# Reading a minibinder's interface with a CutC homolog

A glutamate sits on a beta strand of our target, a charged residue in the company of cysteine, leucine and isoleucine. The target is the copper homeostasis protein CutC homolog from campanulids, possibly a single domain of it, and its partner is a 90-residue minibinder.

Target sequence: MGLRSKLLVCATLECESKEEMMASMEKAKGEGADLVELCIDSMSFSHISEVEHLLKRRTLPSIVSFRLKVS

Starting binder: MAVERLSLADLEAIIRRARRRGGRSINLVEDATGRYLWVLDADGSARWYRITREQAEALARRFPGIRMYRAVGLSIEEADRFFRRRARRQ

In silico complex, binder last:
Amino acid sequence: MGLRSKLLVCATLECESKEEMMASMEKAKGEGADLVELCIDSMSFSHISEVEHLLKRRTLPSIVSFRLKVS
Amino acid sequence: MAVERLSLADLEAIIRRARRRGGRSINLVEDATGRYLWVLDADGSARWYRITREQAEALARRFPGIRMYRAVGLSIEEADRFFRRRARRQ
Repeated sequence: MGLRSKLLVCATLECESKEEMMASMEKAKGEGADLVELCIDSMSFSHISEVEHLLKRRTLPSIVSFRLKVS
Repeated sequence: MAVERLSLADLEAIIRRARRRGGRSINLVEDATGRYLWVLDADGSARWYRITREQAEALARRFPGIRMYRAVGLSIEEADRFFRRRARRQ
């Protein structure tokens, strides 16, 4: 018991749309994830407002990850 | 935890040194409190350097492929553990 932490399971999610990301987050939660990494590299920067909307609806602690696109 | 402010040149030197230990030894991080460069040193300790938005953009341009993170709903300590765990897998 004392050998495990509360953040034992992190699921990394990479999806092209907000809807897919939300569905994947729900699946990860149901499978026991404690935290999700939301990889948005496949979403364009024109969807930044969608990232904020996604985070407001999150069902798990979230770390959004990406690489800055040049130009 | 200790948070330092450095020049862009000093930050670049830190990144070049840390990248020799693997790309997962450096991360650009944003949360509700600000923007940071997270670095895992050779001794396994982590350092957090506060940076401006302009510095973060310059570092991302200088070091293509550096990952950027925005942490929501977790503490700095929880984010630190996440980054350390990722680095161990490299």

No experiment stands behind these structures or outcomes; all are computed predictions. In each round, a script mutates the template, meaning the best design so far. Mutations are always in the binder, and target residues are marked as such.

## Round 1: R to E at position 67, V to I at position 72

Problem: Binder R67 forms a salt bridge with target D41 and a hydrogen bond with target S65. V72 touches target L55 and R58. Would these mutations disrupt binding?

Solution: Yes, predicted binding is far worse, and no reliable complex emerges. Glutamate may repel target D41, though the isoleucine could also contribute.

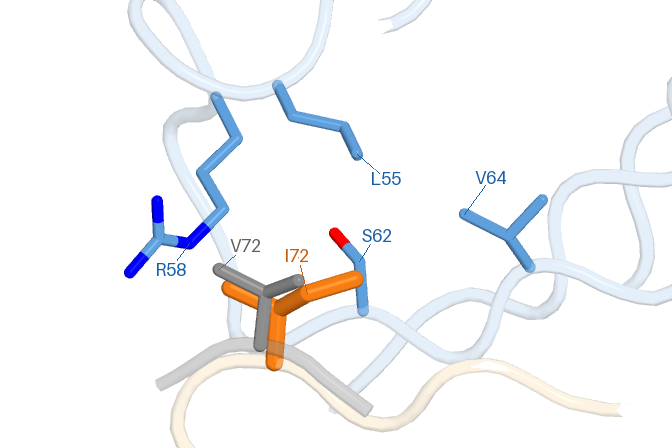
V to I at position 72 near target L55, R58 and S62, with the old side chain gray, the new one orange and target residues blue. In every panel, a dashed line is a polar contact in that particular model; the text follows the consensus of the predictions, so the two can differ.

## Round 2: R to I at position 67, E to F at position 78

Problem: Binder R67 pairs with target D41, while E78 has no steady partner. Do these hydrophobic replacements help or harm?

Solution: They harm predicted binding greatly, leaving the binder's placement uncertain. Both rounds remove binder R67, which casts suspicion on the loss of its polar contacts.

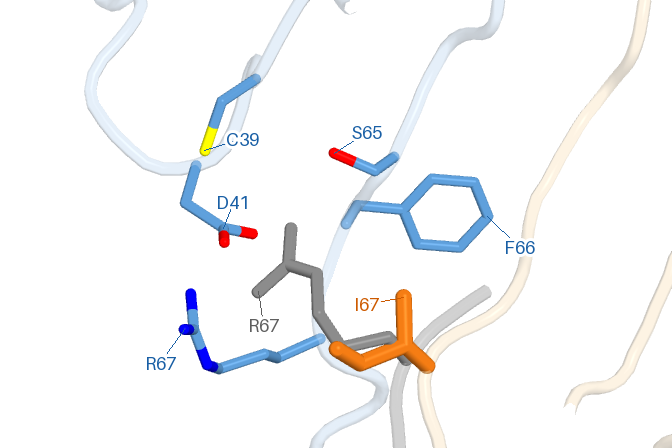
R to I at position 67, beside target D41, S65 and F66.

## Round 3: R to I at position 70, F to Y at position 82

Problem: Binder R70 forms a salt bridge with target E52, and F82 rests against target C10, E37 and I63. Following these mutations, how does the binder compare with the template?

Solution: It is predicted to bind better and becomes the template. I70 keeps a backbone bond to target V64 and trades the salt bridge for contact with target F66. Y82 adds contact with target L35 and a hydrogen bond to target E37, while G65 and I66 gain backbone bonds to target L68. Both nonpolar packing and a hydroxyl suited to the glutamate may contribute.

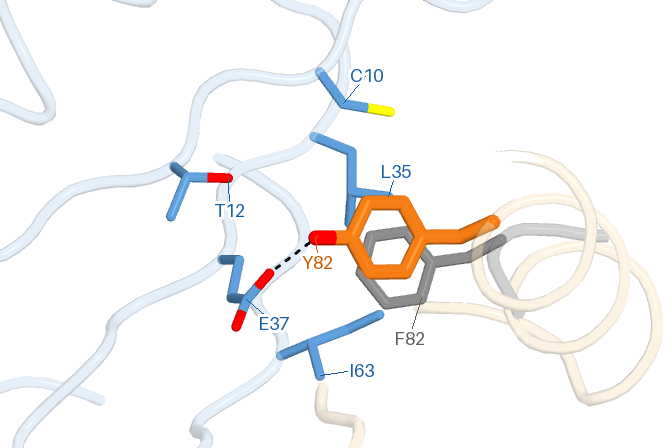
F to Y at position 82, among target C10, L35, E37 and I63.

## Round 4: R to E at position 21, G to D at position 65

Problem: Binder R21 has no lasting target contact, while the G65 backbone bonds to target R67 and L68. Were the binder to carry both acids, how would it fare?

Solution: Predicted binding is on par, so the template stays. D65 only grazes target R67, and I66 loses target L68, suggesting that these contacts are dispensable here.

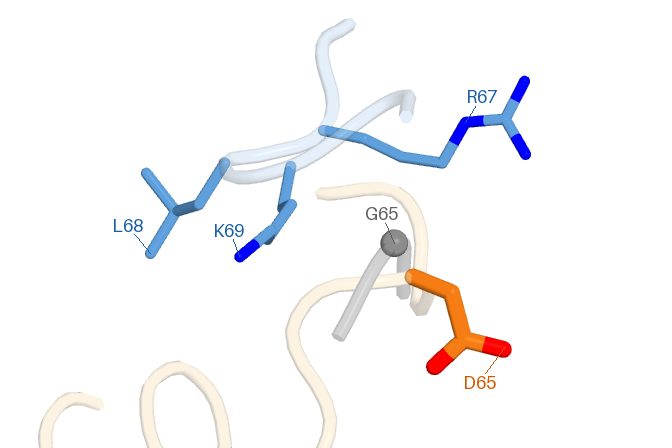
G to D at position 65, near target R67, L68 and K69.

## Round 5: R to D at position 67, I to K at position 70

Problem: Binder R67 engages target D41 and S65, and I70 leans on target F66. Would aspartate and lysine disrupt binding?

Solution: Yes, modelled binding falls sharply. D67 forms a salt bridge with target R67, but the contacts just named disappear. The new charge pair apparently cannot replace them.

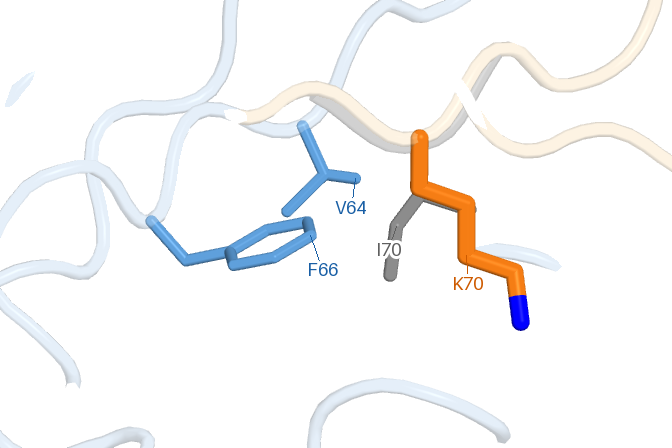
I to K at position 70, beside target V64 and F66.

## Round 6: G to A at position 65, I to A at position 70

Problem: Binder G65 bonds to the backbone of target L68, and I70 meets target F66. Do two alanines help or harm?

Solution: They harm predicted binding. A70 keeps its backbone bond but no longer reaches target F66, and positions 65 and 66 release target L68. Round 4 tolerates the latter loss, making the shortened side chain at 70 the likelier cause.

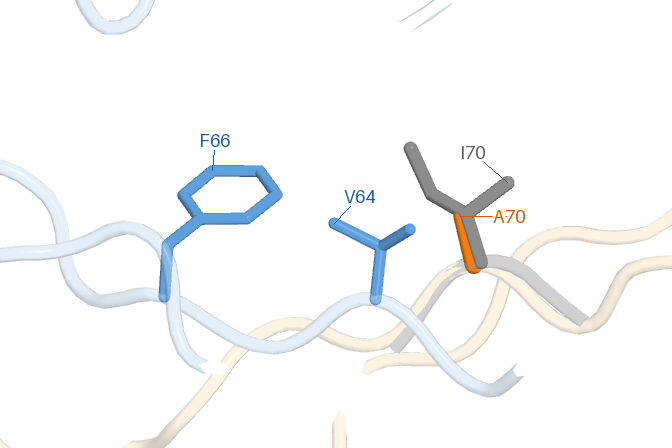
I to A at position 70, beside target V64 and F66.

## Round 7: A to Y at position 60, I to Y at position 66, A to W at position 71, L to Q at position 74

Problem: Binder A60 and I66 touch target L68, A71 grazes target S62 and I63, and L74 meets target L35 and I63. After these mutations, how does binding compare?

Solution: It is predicted to be far worse, with no dependable bound arrangement. Three large rings may crowd the interface, and glutamine may suit the nonpolar patch poorly, but the effects cannot be separated.

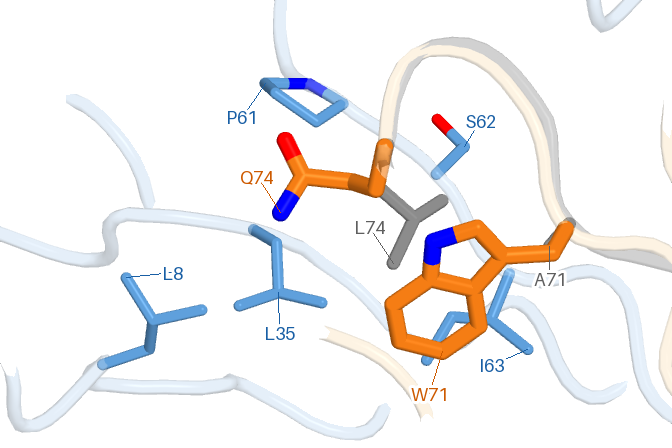
L to Q at position 74 and A to W at position 71, near target L35, S62 and I63.

## Round 8: R to E at position 67, I to Q at position 70, A to L at position 71, R to Q at position 81

Problem: Binder R67 pairs with target D41 and I70 touches target F66, while A71 and R81 skim target I63 and L8, respectively. How would a binder carrying all four mutations fare?

Solution: Worse than the template, by prediction. L71 settles against target I63 and Q81 bonds to the backbone of target L8. These gains seem insufficient, with E67 losing target D41 and Q70 losing target F66.

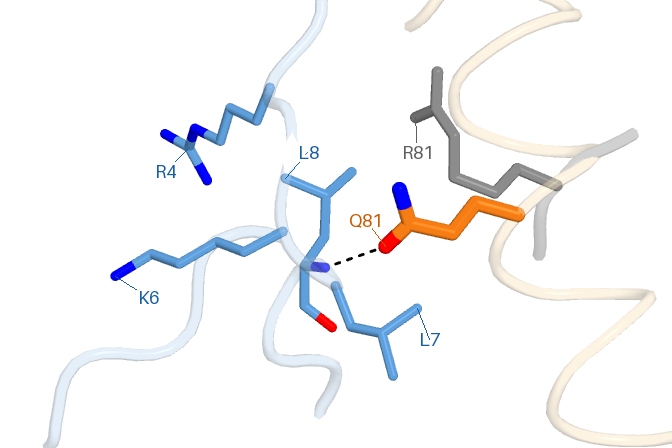
R to Q at position 81, near target K6, L7 and L8.

## Round 9: R to F at position 61, L to F at position 74

Problem: Binder R61 brushes target V70, and L74 lies against target L35 and I63. Would two phenylalanines disrupt binding?

Solution: Yes, the computed loss is large. F61 has no steady partner, yet F74 keeps the leucine's neighbours and adds target P61 and S62. The contacts do not explain this result.

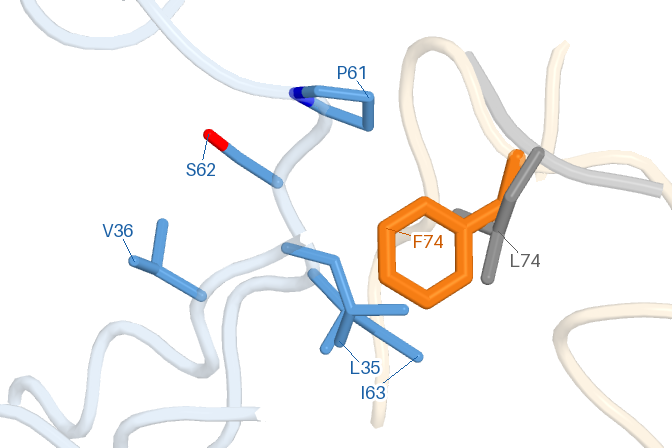
L to F at position 74, among target L35, P61, S62 and I63.

## Round 10: L to V at position 28, R to N at position 86

Problem: Binder L28 only just reaches target L68, as R86 does target E37. Do shorter side chains help or harm?

Solution: They harm predicted binding severely. N86 still grazes target E37, while V28, G65 and I66 lose target L68. Since round 4 tolerates similar losses, the cause is unclear.

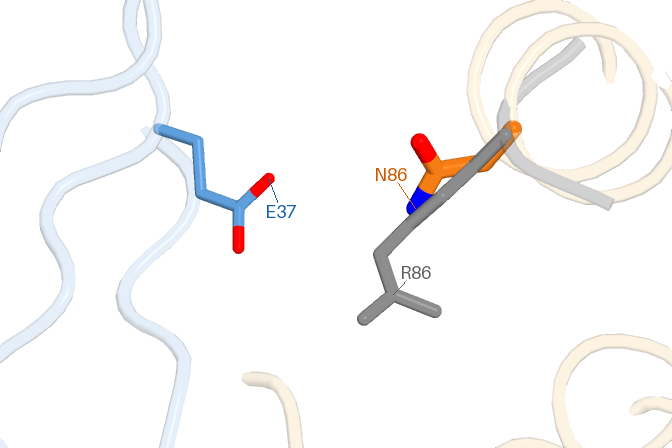
R to N at position 86, near target E37.

## Round 11: R to H at position 67, M to N at position 68

Problem: Binder R67 holds target D41 and S65, while M68 lies across target F66 and L68. With histidine and asparagine there, how does binding compare?

Solution: It is modelled as worse. H67 touches only target R67. N68 keeps a backbone bond to target F66 but, like I66, loses target L68. Both the missing salt bridge and the reduced nonpolar contact may matter.

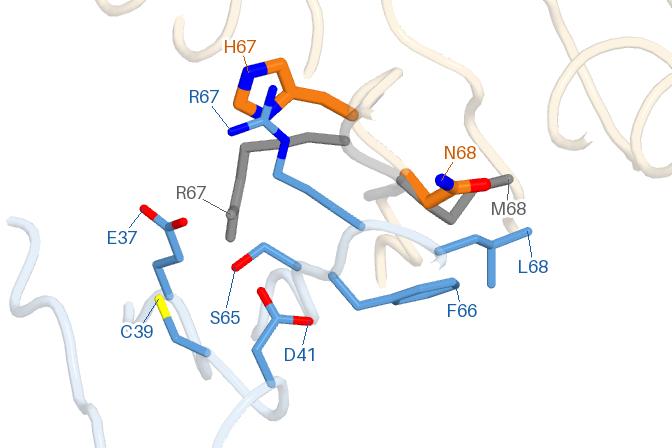
M to N at position 68 and R to H at position 67, near target D41, F66, R67 and L68.

## Round 12: R to K at position 61, G to P at position 65

Problem: Binder R61 skims target V70, and the G65 backbone bonds to target R67 and L68. Were the binder to carry lysine and proline, how would it fare?

Solution: We expect comparable binding, and the template stays. K61 has no regular contact, and P65 merely brushes target R67. Again, the glycine's hydrogen bonds appear optional.

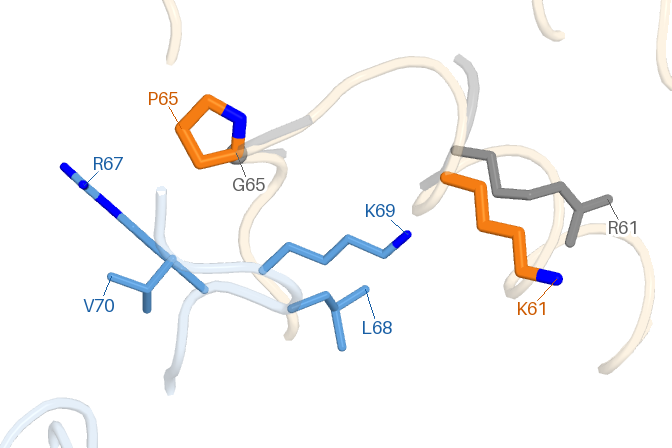
G to P at position 65 and R to K at position 61, near target R67, L68 and V70.

## Round 13: Y to L at position 82, R to K at position 86

Problem: Binder Y82 touches target C10, L35 and I63 and hydrogen-bonds to target E37, which R86 scarcely reaches. Would these mutations disrupt binding?

Solution: Yes, predicted binding is worse. L82 loses target L35 and E37, although K86 gains a salt bridge to that glutamate. The new pairing probably cannot replace the tyrosine's ring and hydroxyl.

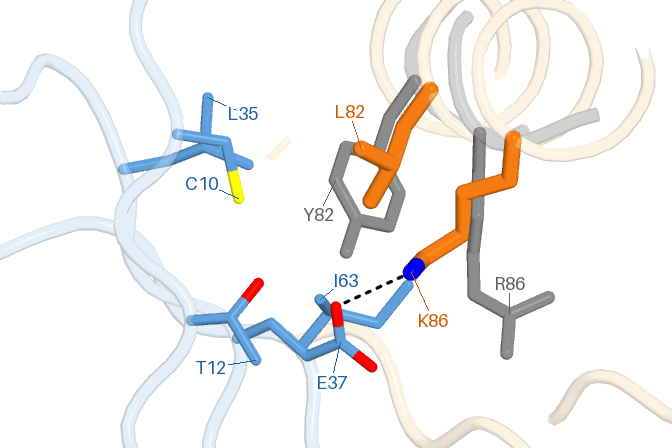
Y to L at position 82 and R to K at position 86, near target C10, L35, E37 and I63.

## Round 14: I to L at position 66, E to D at position 78

Problem: Binder I66 meets target L68 through packing and a backbone bond, while E78 has no steady partner. Do these conservative mutations help or harm?

Solution: They help predicted binding, and both enter the template. L66 keeps only the backbone bond, and D78 now rests against target L8. That contact may contribute, but neither mutation is tested alone.

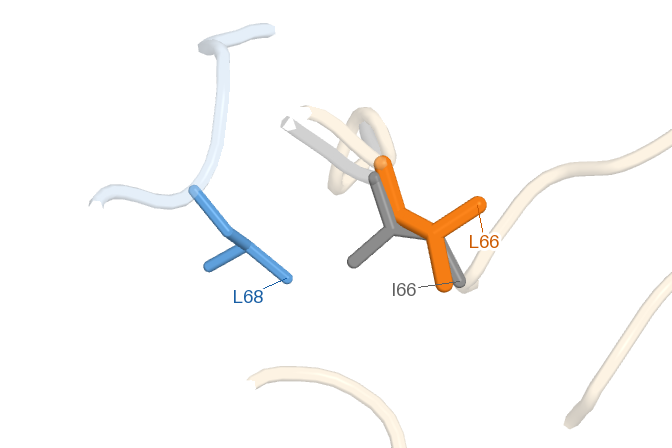
I to L at position 66, beside target L68.

## Round 15: L to I at position 66, Y to L at position 82

Problem: Binder L66 bonds to the backbone of target L68, and Y82 now hydrogen-bonds to target T12 and E37. Following these mutations, how does binding compare?

Solution: It is predicted to be far worse. I66 regains packing against target L68, but L82 retains only target C10, and binder R67 loses its bond to target S65. Together with round 13, this points toward the missing tyrosine.

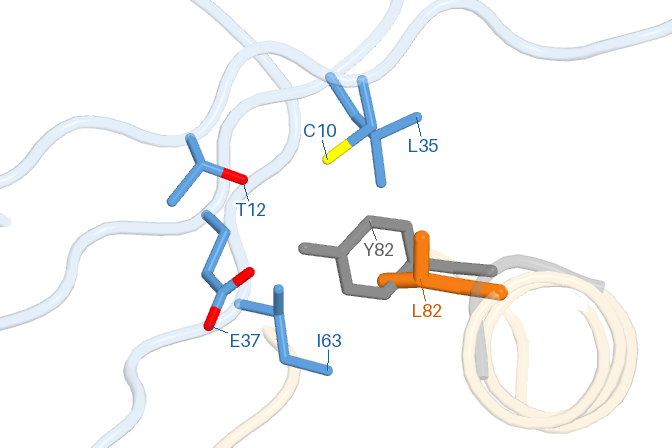
Y to L at position 82, among target C10, T12, E37 and I63.

## Round 16: A to E at position 32, Y to H at position 69, V to K at position 72, L to M at position 74

Problem: Binder A32 has no steady partner. Y69 touches target I63 and S65, V72 touches target L55 and R58, and L74 touches target I63. How would the binder fare with all four replaced?

Solution: Better, by prediction, and it becomes the template. M74 spreads across target L35, P61, S62 and I63, and F83 gains target I63. The other mutated positions show unchanged contacts. Flexible methionine may fit this patch well, though the gain belongs to the whole set.

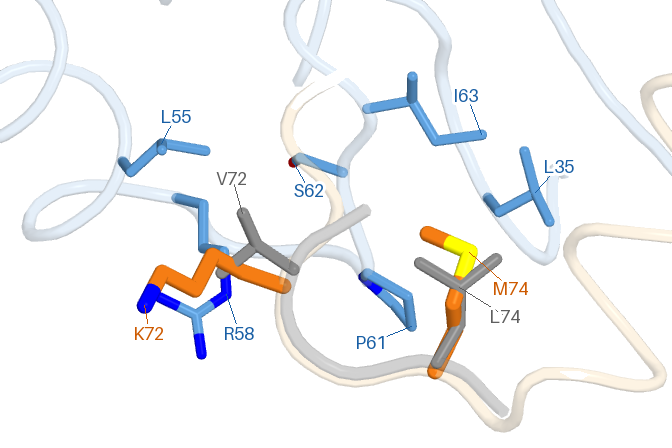
V to K at position 72 and L to M at position 74, near target L35, L55, R58 and I63.

## Round 17: A to V at position 60, K to R at position 72, M to F at position 74, Y to H at position 82

Problem: Binder A60 grazes target L68, K72 meets target L55 and R58, M74 covers the patch around target P61, and Y82 bonds to target T12 and E37. Would these mutations disrupt binding?

Solution: Yes, computed binding is worse. V60 contacts target L68 more fully, and R72 and F74 keep the same neighbours. H82 loses the hydrogen bonds along with target C10 and L35, making it a suspect, though F74 also features in round 9's decline.

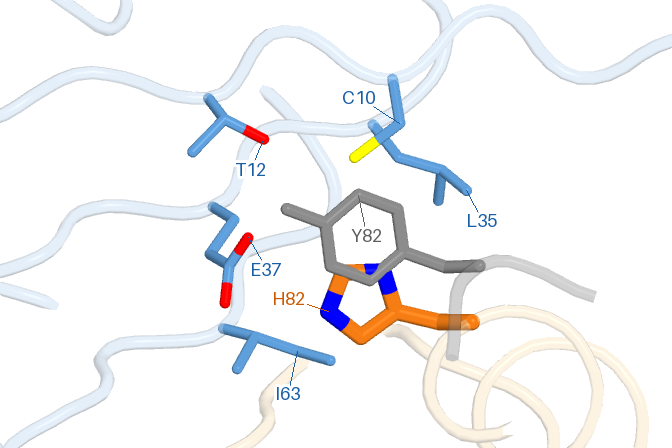
Y to H at position 82, among target C10, T12, L35 and E37.

## Round 18: R to Q at position 67, M to E at position 74

Problem: Binder R67 pairs with target D41, and M74 covers target L35, P61 and I63. Do glutamine and glutamate help or harm?

Solution: They harm predicted binding greatly, and no trustworthy complex forms. Glutamine cannot make a salt bridge, and glutamate brings charge to a largely nonpolar patch. Either could be responsible.

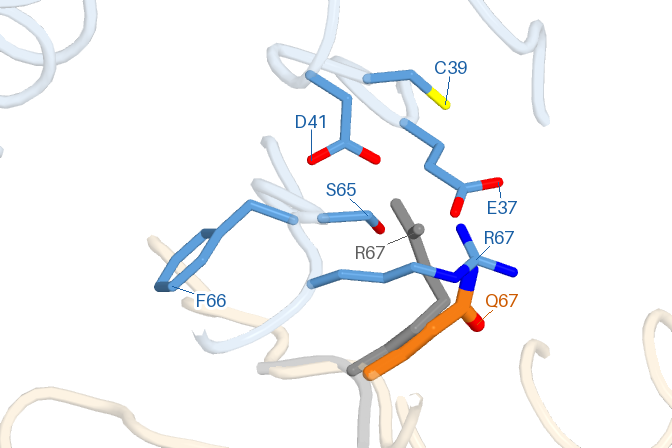
R to Q at position 67, near target D41, S65 and F66.

## What does this target want from a binder?

The best design overall comes from round 16 and is predicted to bind far better than the start, with a confidently modelled interface. It carries the mutations of rounds 3, 14 and 16.

Final binder: MAVERLSLADLEAIIRRARRRGGRSINLVEDETGRYLWVLDADGSARWYRITREQAEALARRFPGLRMHIAKGMSIEDADRYFRRRARRQ

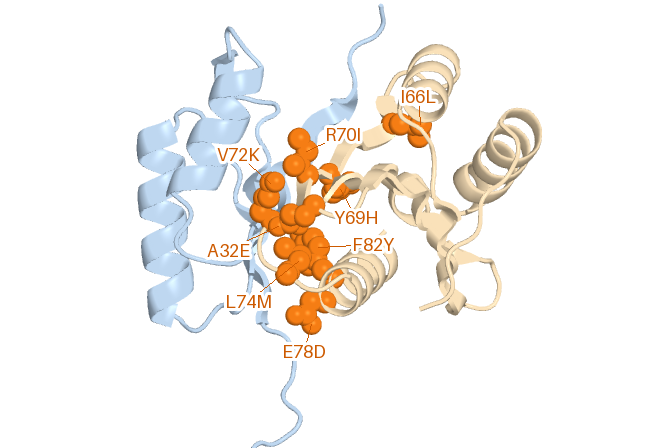
The final complex, with the target pale blue, the binder pale orange and side chains that differ from the start as orange spheres.

The predictions favor a binder strand paired with the target's own, with backbone bonds from binder positions 66, 68, 70 and 72 to target L68, F66, V64 and S62. On that strand they favor arginine at 67, reaching target D41 and S65, and nonpolar side chains at 68 and 70, covering target F66. Beside it, they favor flexible, nonpolar methionine at 74 against target L35, P61 and I63, and tyrosine at 82, which combines ring packing with hydrogen bonds to target T12 and E37.

Position 65 appears tolerant. The predictions disfavor designs that replace binder R67 or Y82, put a small or polar residue at 70, or put glutamine, glutamate or phenylalanine at 74. Because every round changes several residues together, each of these preferences remains an inference.